Interviewer: The target is a carrier domain-containing protein from Candidatus Woesebacteria: MSIKGMLDNKNNAKIVLELLASHLGVEPDDVSEDDSLTTDLHMRVTDISDFLGSLEEKGIDVDEIDLAEIETVGELIEALGENL

The starting binder is a nanobody: QVQLVESGGGSVQAGGSLRLSCAASGRTDSIKIVAWFRQAPGKERENVAVIFMRDGATYYAESVKGRFTISRDNAKNTVYLQMNSLKPEDTAVYYCAARALVTTPSGEEVFKNYWGQGTQVTVSS

Predicted structure:
């Protein structure tokens, strides 16, 4: 069994929430896993792509993220956790 | 291309402190993330602490928050784990891990994970 990611699944949600909140300029408590990226957080596709680019720059693997399959923060966290 | 060597493990009484060091060598400029993991006998390896090298942001497992501190000294290419208020349940082999962005001979950039060999920490009551 190979270890794909460096980050613990328990930490993944917290880390992604904090990074997303920082990207949006809000506090982590202002972002919920149930939030829609587009309708609740008002992110355009380019804003979501910019966020993923910032994660990749920090060393988080984003290559297999399919934005067409992701609507909520929770879905994004789950997808990133598989590649973290 | 990156080598990691942990040190600083040992035996200590409950309530005591230890500082672990993770010395990096090789292409250390390519390292993006450094993390400490631990594995106790019969348990799965778990992440303890993470530091992002770009901005120094840190994250901790809930079980160690407030007691452990991850930090770095870039001049020495070393990452530390200061462990305070140690408990018997902290007994484990501690591993340093680094995630680096490396360039293949063909010019492609890929992420690679590197691991140290581990250092034993034993906390007795």
């Amino acid at each position: 069994m190979s270890i794909k990611g460096m980050l613990d699944n328990k930490n993944n949600a917290k880390i992604v929430l904090e990074l997303l909140a920082s990207h949006l300029g809000v506090e982590p408590d202002d972002v919920s896993e149930d939030d829609s990226l587009t309708t609740d957080l008002h992110m355009r596709v380019t804003d979501i792509s910019d966020f993923l680019g910032s994660l990749e720059e920090k060393g988080i693997d984003v290559d297999e993220i399919d934005l067409a399959e992701i609507e909520t923060v929770g879905e994004l966290i789950e997808a990133l956790g598989e590649n973290l | 291309q990156v080598q990691l060597v942990e040190s600083g493990g040992g035996s200590v009484q409950a309530g005591g402190s230890l500082r672990l060091s993770c010395a990096a060598s090789g292409r250390t400029d390519s390292i993006k993330i450094v993390a400490w993991f631990r594995q106790a006998p019969g348990k799965e390896r778990e992440n303890v602490a993470v530091i992002f090298m770009r901005d120094g942001a840190t994250y901790y497992a809930e079980s160690v928050k407030g007691r452990f501190t991850i930090s770095r000294d870039n001049a020495k290419n070393t990452v530390y784990l200061q462990m305070n208020s140690l408990k018997p349940e902290d007994t484990a082999v501690y591993y340093c891990a680094a995630r680096a962005l490396v360039t293949t001979p063909s010019g492609e950039e890929v992420f690679k994970n590197y691991w140290g060999q581990g250092t034993q920490v034993t906390v007795s009551s």

Numbering runs sequentially along each chain. Where do they meet?

Designer: The nanobody's CDR2 lies against the target's helical residues I15, E18, E57 and K58. CDR1, CDR3 and part of the framework cover the target's loops around M6 and G59. All structures and outcomes here are computed, so real binding may differ.

Interviewer: Each trial mutates the baseline, the best design so far. Does Y59→K improve binding?

Designer: No, predicted binding declines. The binder's Y59, in CDR2, rests on the target's I15 and E18, and with lysine no reliable pose emerges. A flexible, charged chain probably cannot replace the ring's broad surface.

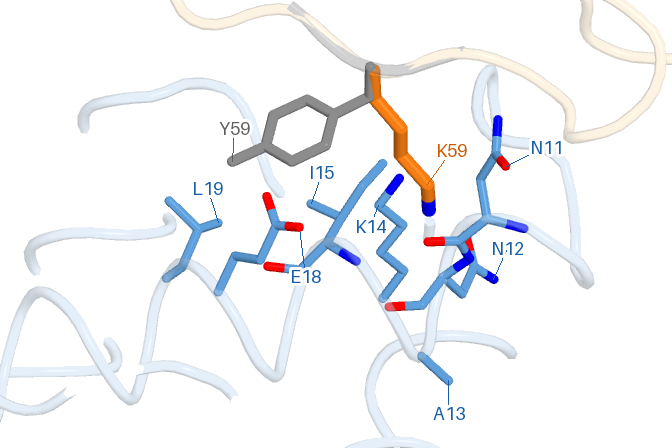
Y59→K laid onto the earlier pose near the target's I15 and E18, with the old side chain gray, the new one orange and target residues blue. The close-ups each come from a single predicted structure, whose polar contacts are dashed; the discussion ignores those that don't recur across predictions.

Interviewer: How would you describe the impact of F52→P/R99→H?

Designer: Negative, the model suggests, and the pose becomes uncertain. F52 in CDR2 covers the target's I15, K58 and I60. R99 in CDR3 touches the target's M6, hydrogen-bonds to its G59 backbone and forms a salt bridge with its D61. Either replacement could be responsible.

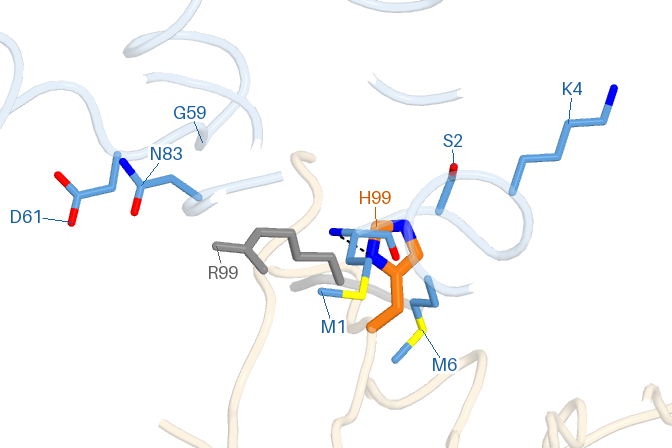
R99→H near the target's M6, G59 and D61.

Interviewer: What does R99→E alone do to complex formation?

Designer: It is predicted to disfavour it, leaving no dependable pose. Glutamate cannot donate arginine's hydrogen bond, and would probably repel the target's D61.

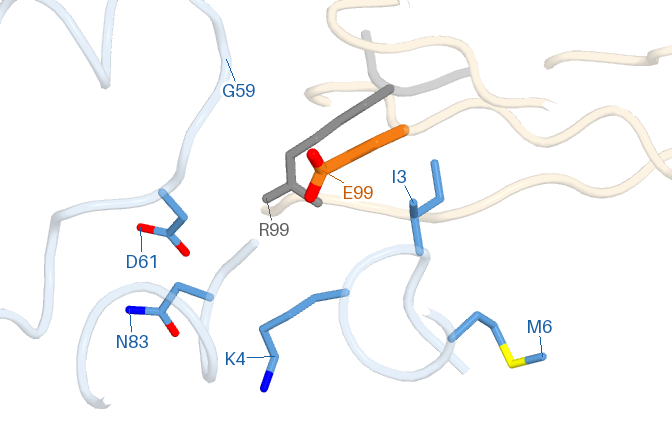
R99→E near the target's M6, G59 and D61.

Interviewer: Is F111→V a help, a hindrance or neither?

Designer: A predicted hindrance. F111 in CDR3 spreads over the target's E56, G59, I60 and D61. The valine variant has no convincing placement, perhaps because its short side chain cannot reach that surface.

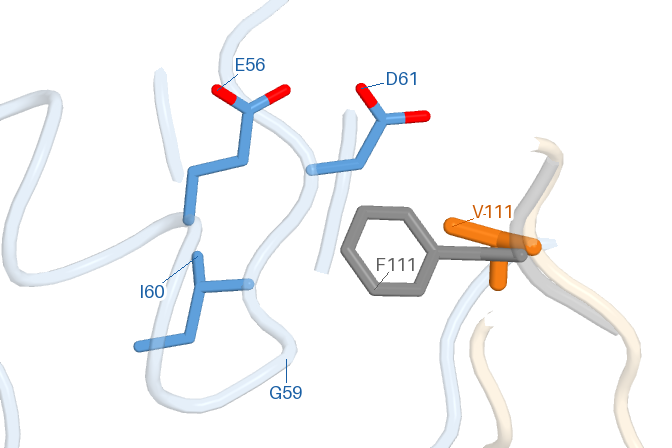
F111→V laid onto the earlier pose beside the target's E56, G59, I60 and D61.

Interviewer: Does V34→I/Y59→G improve on the baseline?

Designer: No, computed binding falls, and the arrangement is unclear. V34 in CDR1 only grazes the target's M6, while glycine removes the ring lying on the target's I15 and E18. That loss seems the likelier cause, though it isn't isolated.

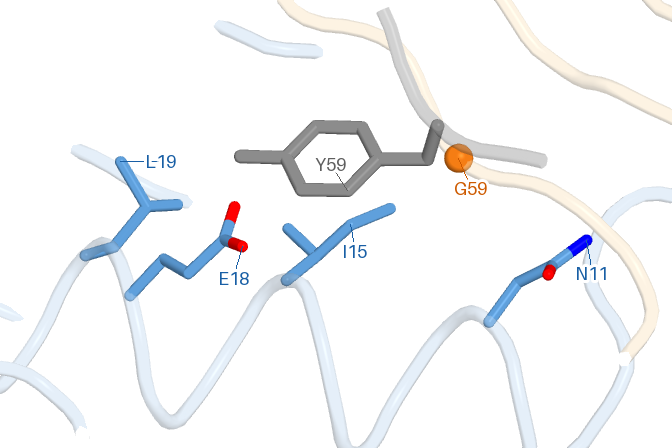
Y59→G near the target's I15 and E18.

Interviewer: What is the impact of Y59→Q/F111→Q?

Designer: Negative in the prediction, with no settled pose. Two rings that lay against the target become polar amides, which plausibly pack less well.

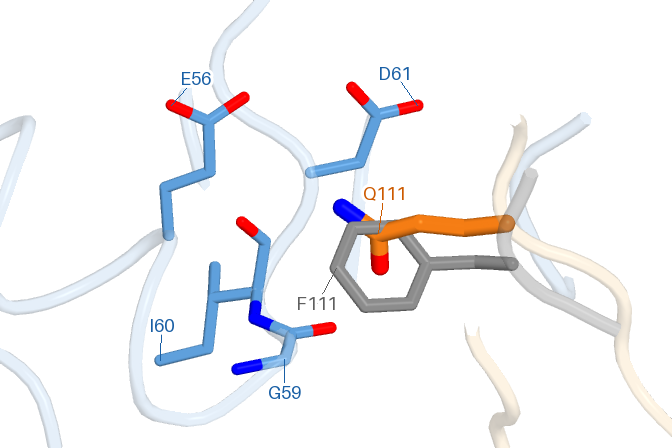
F111→Q near the target's E56, G59, I60 and D61.

Interviewer: What do you predict for A57→F/F111→L?

Designer: Complex formation is predicted to be favoured, making this the baseline. A57 in CDR2 had no consistent contact, whereas phenylalanine reaches the target's E18, L19 and S22. L111 keeps the target's G59 and D61 but gives up its E56 and I60. The binder's F52 also gains the target's L19, and Y59 gains its N11 and K14. Wider coverage of that helix may explain the gain, but the two mutations cannot be credited separately.

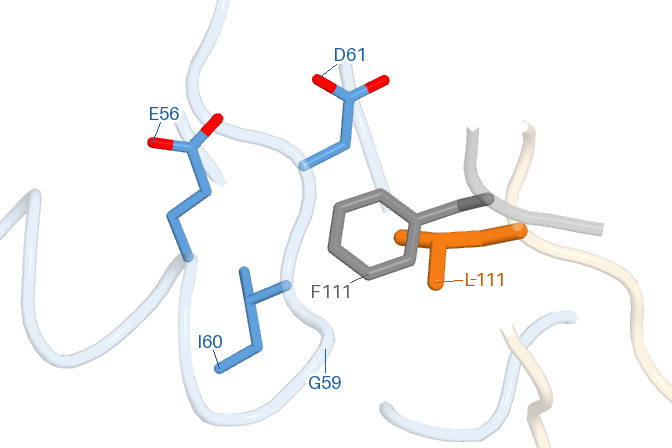
F111→L near the target's E56, G59, I60 and D61.

Interviewer: Your verdict on D55→K/L111→F?

Designer: A large predicted hindrance, with no trustworthy pose. D55 in CDR2 forms a salt bridge with the target's K58, so lysine would turn attraction into repulsion. The simultaneous return to phenylalanine may contribute too.

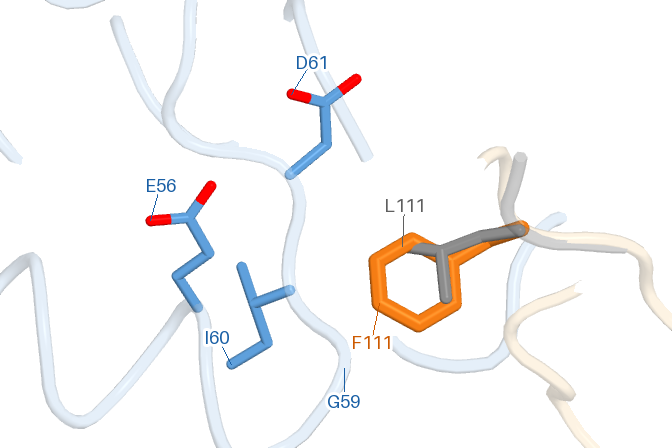
L111→F laid onto the earlier pose near the target's G59 and D61.

Interviewer: Does R54→V improve binding?

Designer: Yes, predicted binding improves, and this becomes the baseline. R54 in CDR2 had a salt bridge with the target's E57; valine instead sits against the target's K58. The binder's I33 and W115 each lose a contact, so the contacts alone don't explain the gain. Possibly an exposed salt bridge is worth little, and a compact group suits the lysine's hydrocarbon stem better than another positive charge.

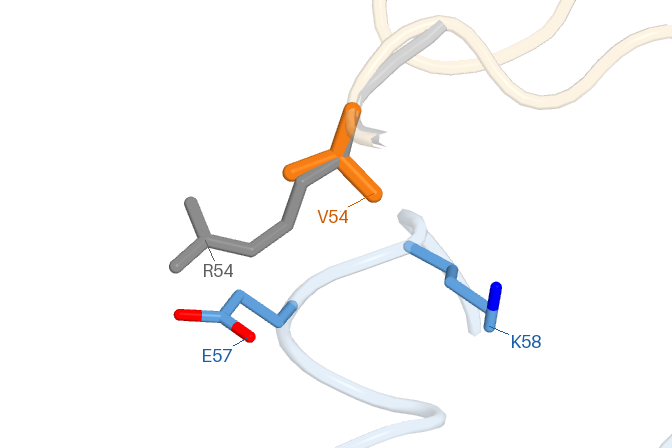
R54→V beside the target's E57 and K58.

Interviewer: How would you describe the effect of F52→H?

Designer: Strongly negative, by prediction, and no clear pose remains. The binder's F52 nestles among the target's L19, I60 and the stem of K58. That largely hydrophobic patch probably suits a smaller, polar ring poorly.

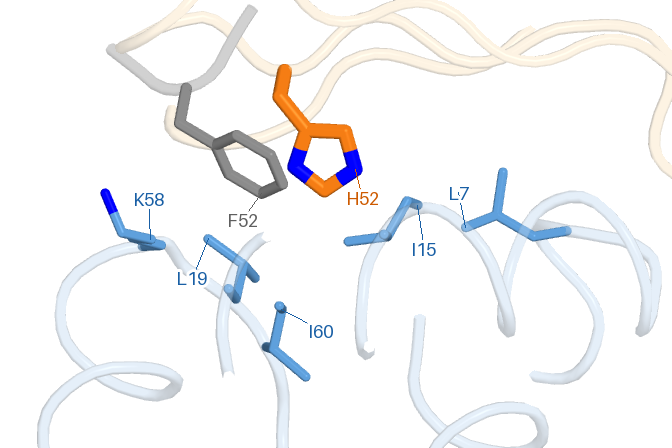
F52→H among the target's L7, I15, L19, K58 and I60.

Interviewer: What would K32→E/Y59→R do to the complex?

Designer: It is predicted to be strongly disfavoured, with its geometry unresolved. K32 in CDR1 touches the target's G59, and glutamate there could clash electrostatically with the target's nearby D61. Arginine replaces a tyrosine that hydrogen-bonds to the target's N11 and lies along its K14, I15 and E18. Either might do the damage.

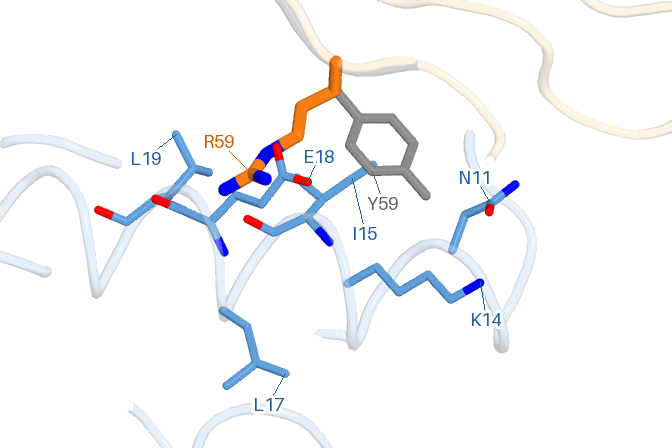
Y59→R laid onto the earlier pose near the target's N11, K14, I15 and E18.

Interviewer: Does V50→A/R99→Y help or hinder?

Designer: It is expected to hinder greatly, and the model finds no firm placement. Alanine shortens a CDR2 side chain touching the target's L7. Tyrosine is unlikely to reproduce R99's hydrogen bonds, which in this baseline reach the backbone of the target's G59 and N83.

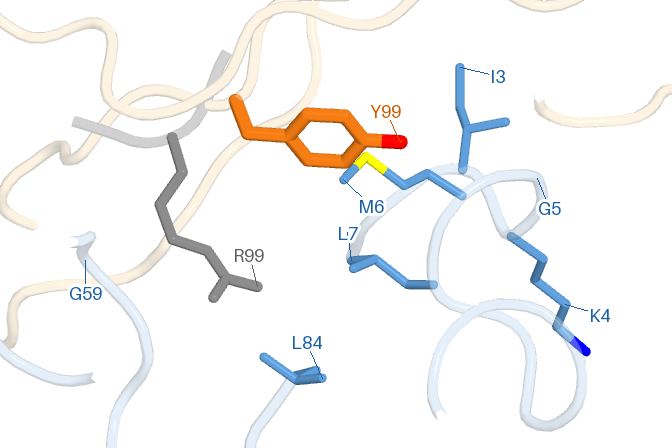
R99→Y near the target's M6, L7 and G59.

Interviewer: Is binding better with I33→W?

Designer: No, predicted binding is on a par, so the baseline stays. This CDR1 position keeps the target's M6 but loses its G59. The binder's V50 gains contact with that methionine while A97 and R99 lose it, so the larger ring seems mainly to redistribute the packing.

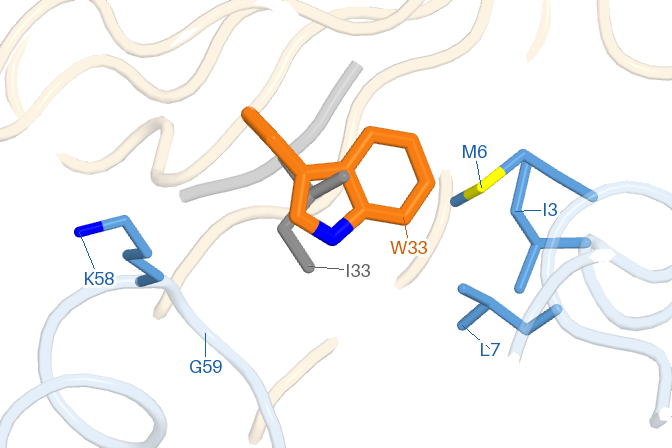
I33→W near the target's M6, L7 and G59.

Interviewer: And the impact of F57→Q/L111→F?

Designer: Negative, according to the model. The binder's Q57 hydrogen-bonds to the target's K58 but abandons its E18 and L19. The binder's F52 also loses L19, and K65 loses a salt bridge to E18. Since F111 touches the same residues as leucine did, I suspect the lost helix coverage.

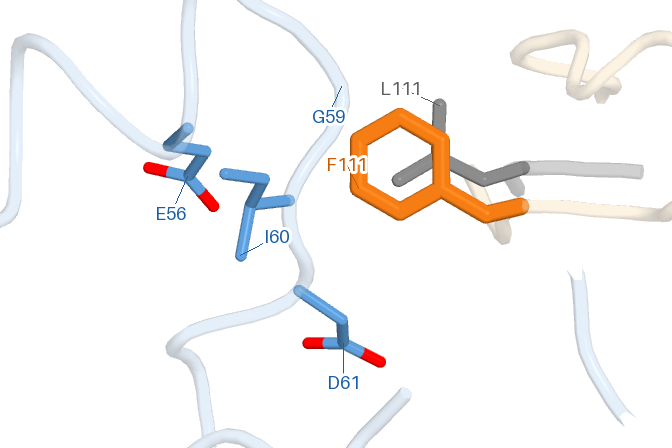
L111→F beside the target's G59 and D61.

Interviewer: What outcome do you expect from L111→Y/N113→D?

Designer: Complex formation is predicted to be about unchanged, and neither is kept. Y111 still covers the target's G59 and D61. D113 in CDR3 adds a hydrogen bond to the target's M6 backbone, but the binder's R99 loses both its backbone hydrogen bonds, which may cancel the benefit.

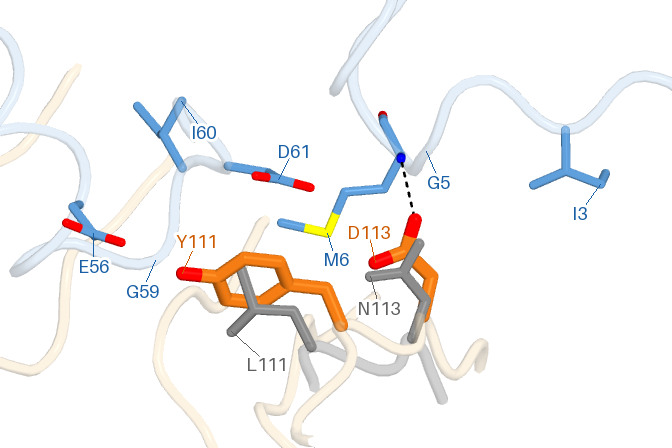
L111→Y/N113→D near the target's M6, G59 and D61.

Interviewer: What is your verdict on V54→I/R99→Y?

Designer: A major hindrance in the prediction, without a credible pose. Isoleucine only modestly enlarges the group against the target's K58. Losing R99's hold on the target's backbone looks the likelier cause, given that glutamate alone there was unfavourable.

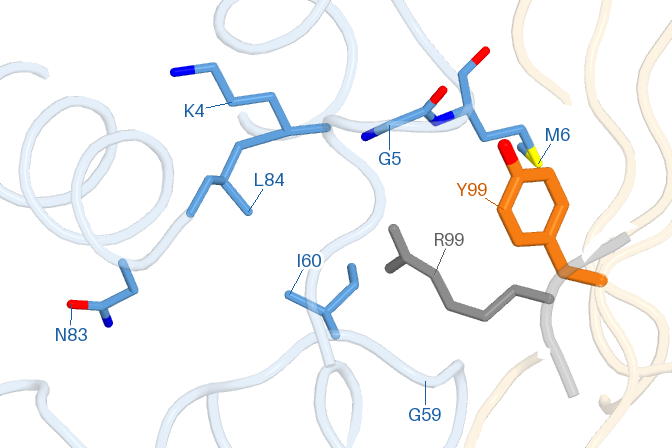
R99→Y near the target's M6, G59 and N83.

Interviewer: Does A97→D/N113→L improve binding?

Designer: No, computed binding drops sharply. Both CDR3 positions touched the target's M6, and neither replacement does so consistently. The binder's R99 also loses M6 and its hydrogen bond to the target's G59. Aspartate beside a hydrophobic methionine is probably costly, and leucine offers the backbone no polar partner.

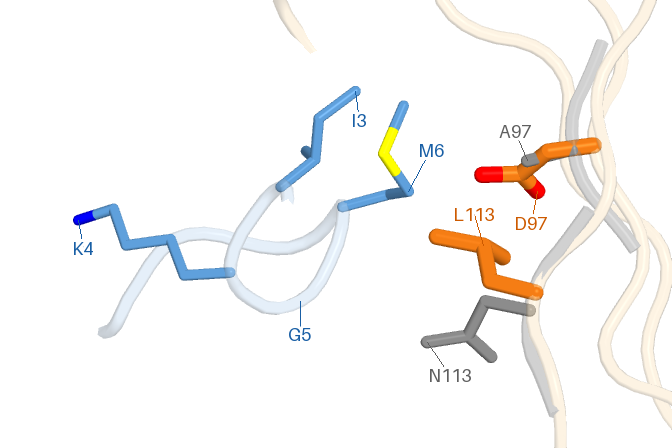
A97→D/N113→L near the target's I3, G5 and M6.

Interviewer: How would you rate T58→K/N113→E?

Designer: Positive, as modelled, and it becomes the baseline. E113 stays against the target's M6 and adds a hydrogen bond to its backbone. The binder's position 58, in CDR2, only brushes the target's E18 before and after. The binder's F52 gains the target's L7 and I15, while R99 lets go of its N83. Glutamate is the more visible contributor, but it isn't isolated, and aspartate made a similar bond without a net gain.

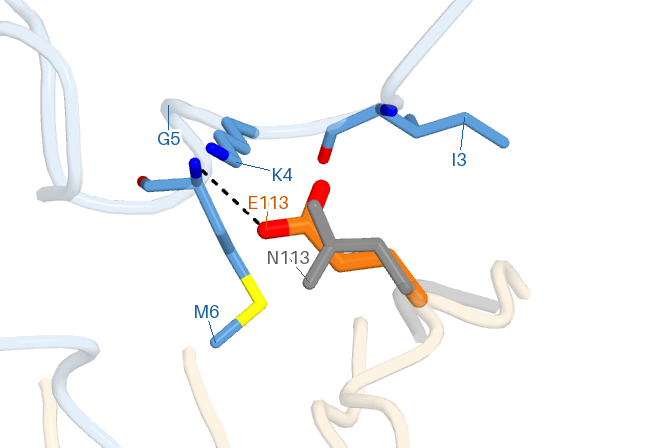
N113→E near the target's G5 and M6.

Interviewer: What do you predict for A35→I/Y59→V?

Designer: Complex formation is predicted to be disfavoured. I35 in CDR1 touches the target's M6 as alanine did, and V59 keeps the target's K14, I15 and E18 but loses its N11. The binder's I33, V50 and F52 all lose the target's L7, and K65 comes near its like-charged K14. Extra bulk beside the methionine or the missing ring may shift the fit.

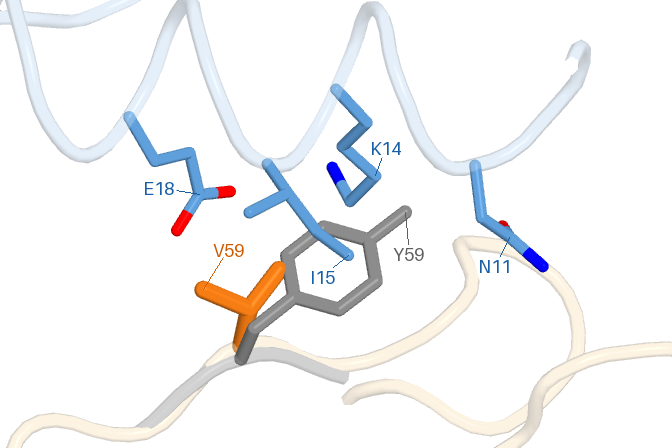
Y59→V near the target's N11, K14, I15 and E18.

Interviewer: Which design is best overall?

Designer: The one carrying R54→V/A57→F/T58→K/F111→L/N113→E. It is predicted to bind far better than the start, with a confidently modelled interface.

Its sequence is: QVQLVESGGGSVQAGGSLRLSCAASGRTDSIKIVAWFRQAPGKERENVAVIFMVDGFKYYAESVKGRFTISRDNAKNTVYLQMNSLKPEDTAVYYCAARALVTTPSGEEVLKEYWGQGTQVTVSS

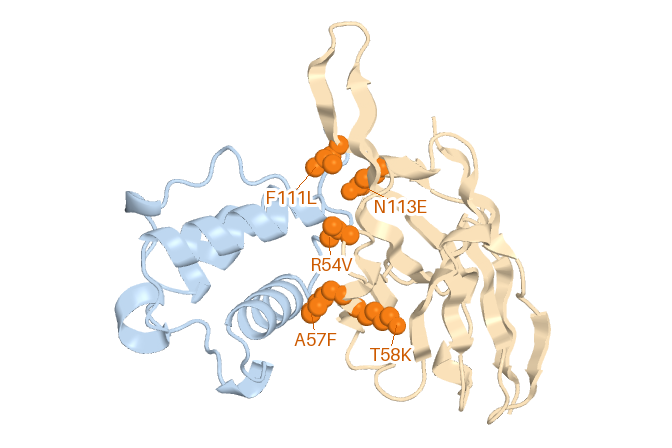
The whole final complex, with the target pale blue, the binder pale orange and the side chains that differ from the start as orange spheres.

Interviewer: So what does this target want from a binder?

Designer: The predictions favour aromatic side chains at binder positions 52, 57 and 59, covering the target's helix from K14 to S22, with F52 also reaching its L7 and I60. Beside the target's K58, they favour compact V54 and acidic D55. The framework's E62 and K65 add salt bridges to the target's K14 and E18.

They also favour nonpolar surroundings for the target's M6 and L7, supplied by the binder's I33, A35, F37, V50 and A97. The binder's R99 and E113 hydrogen-bond to the target's backbone at G59 and M6. Binder position 111 suits leucine and seems to tolerate a ring, whereas valine fares worse.

The clearest things to avoid are a polar ring at binder position 52, lysine at 59 and an acid at 99. From combined mutations, and so with less certainty, the predictions also argue against other replacements of Y59 or R99, losing the ring at 57, a positive charge at 55 and an acid at 97.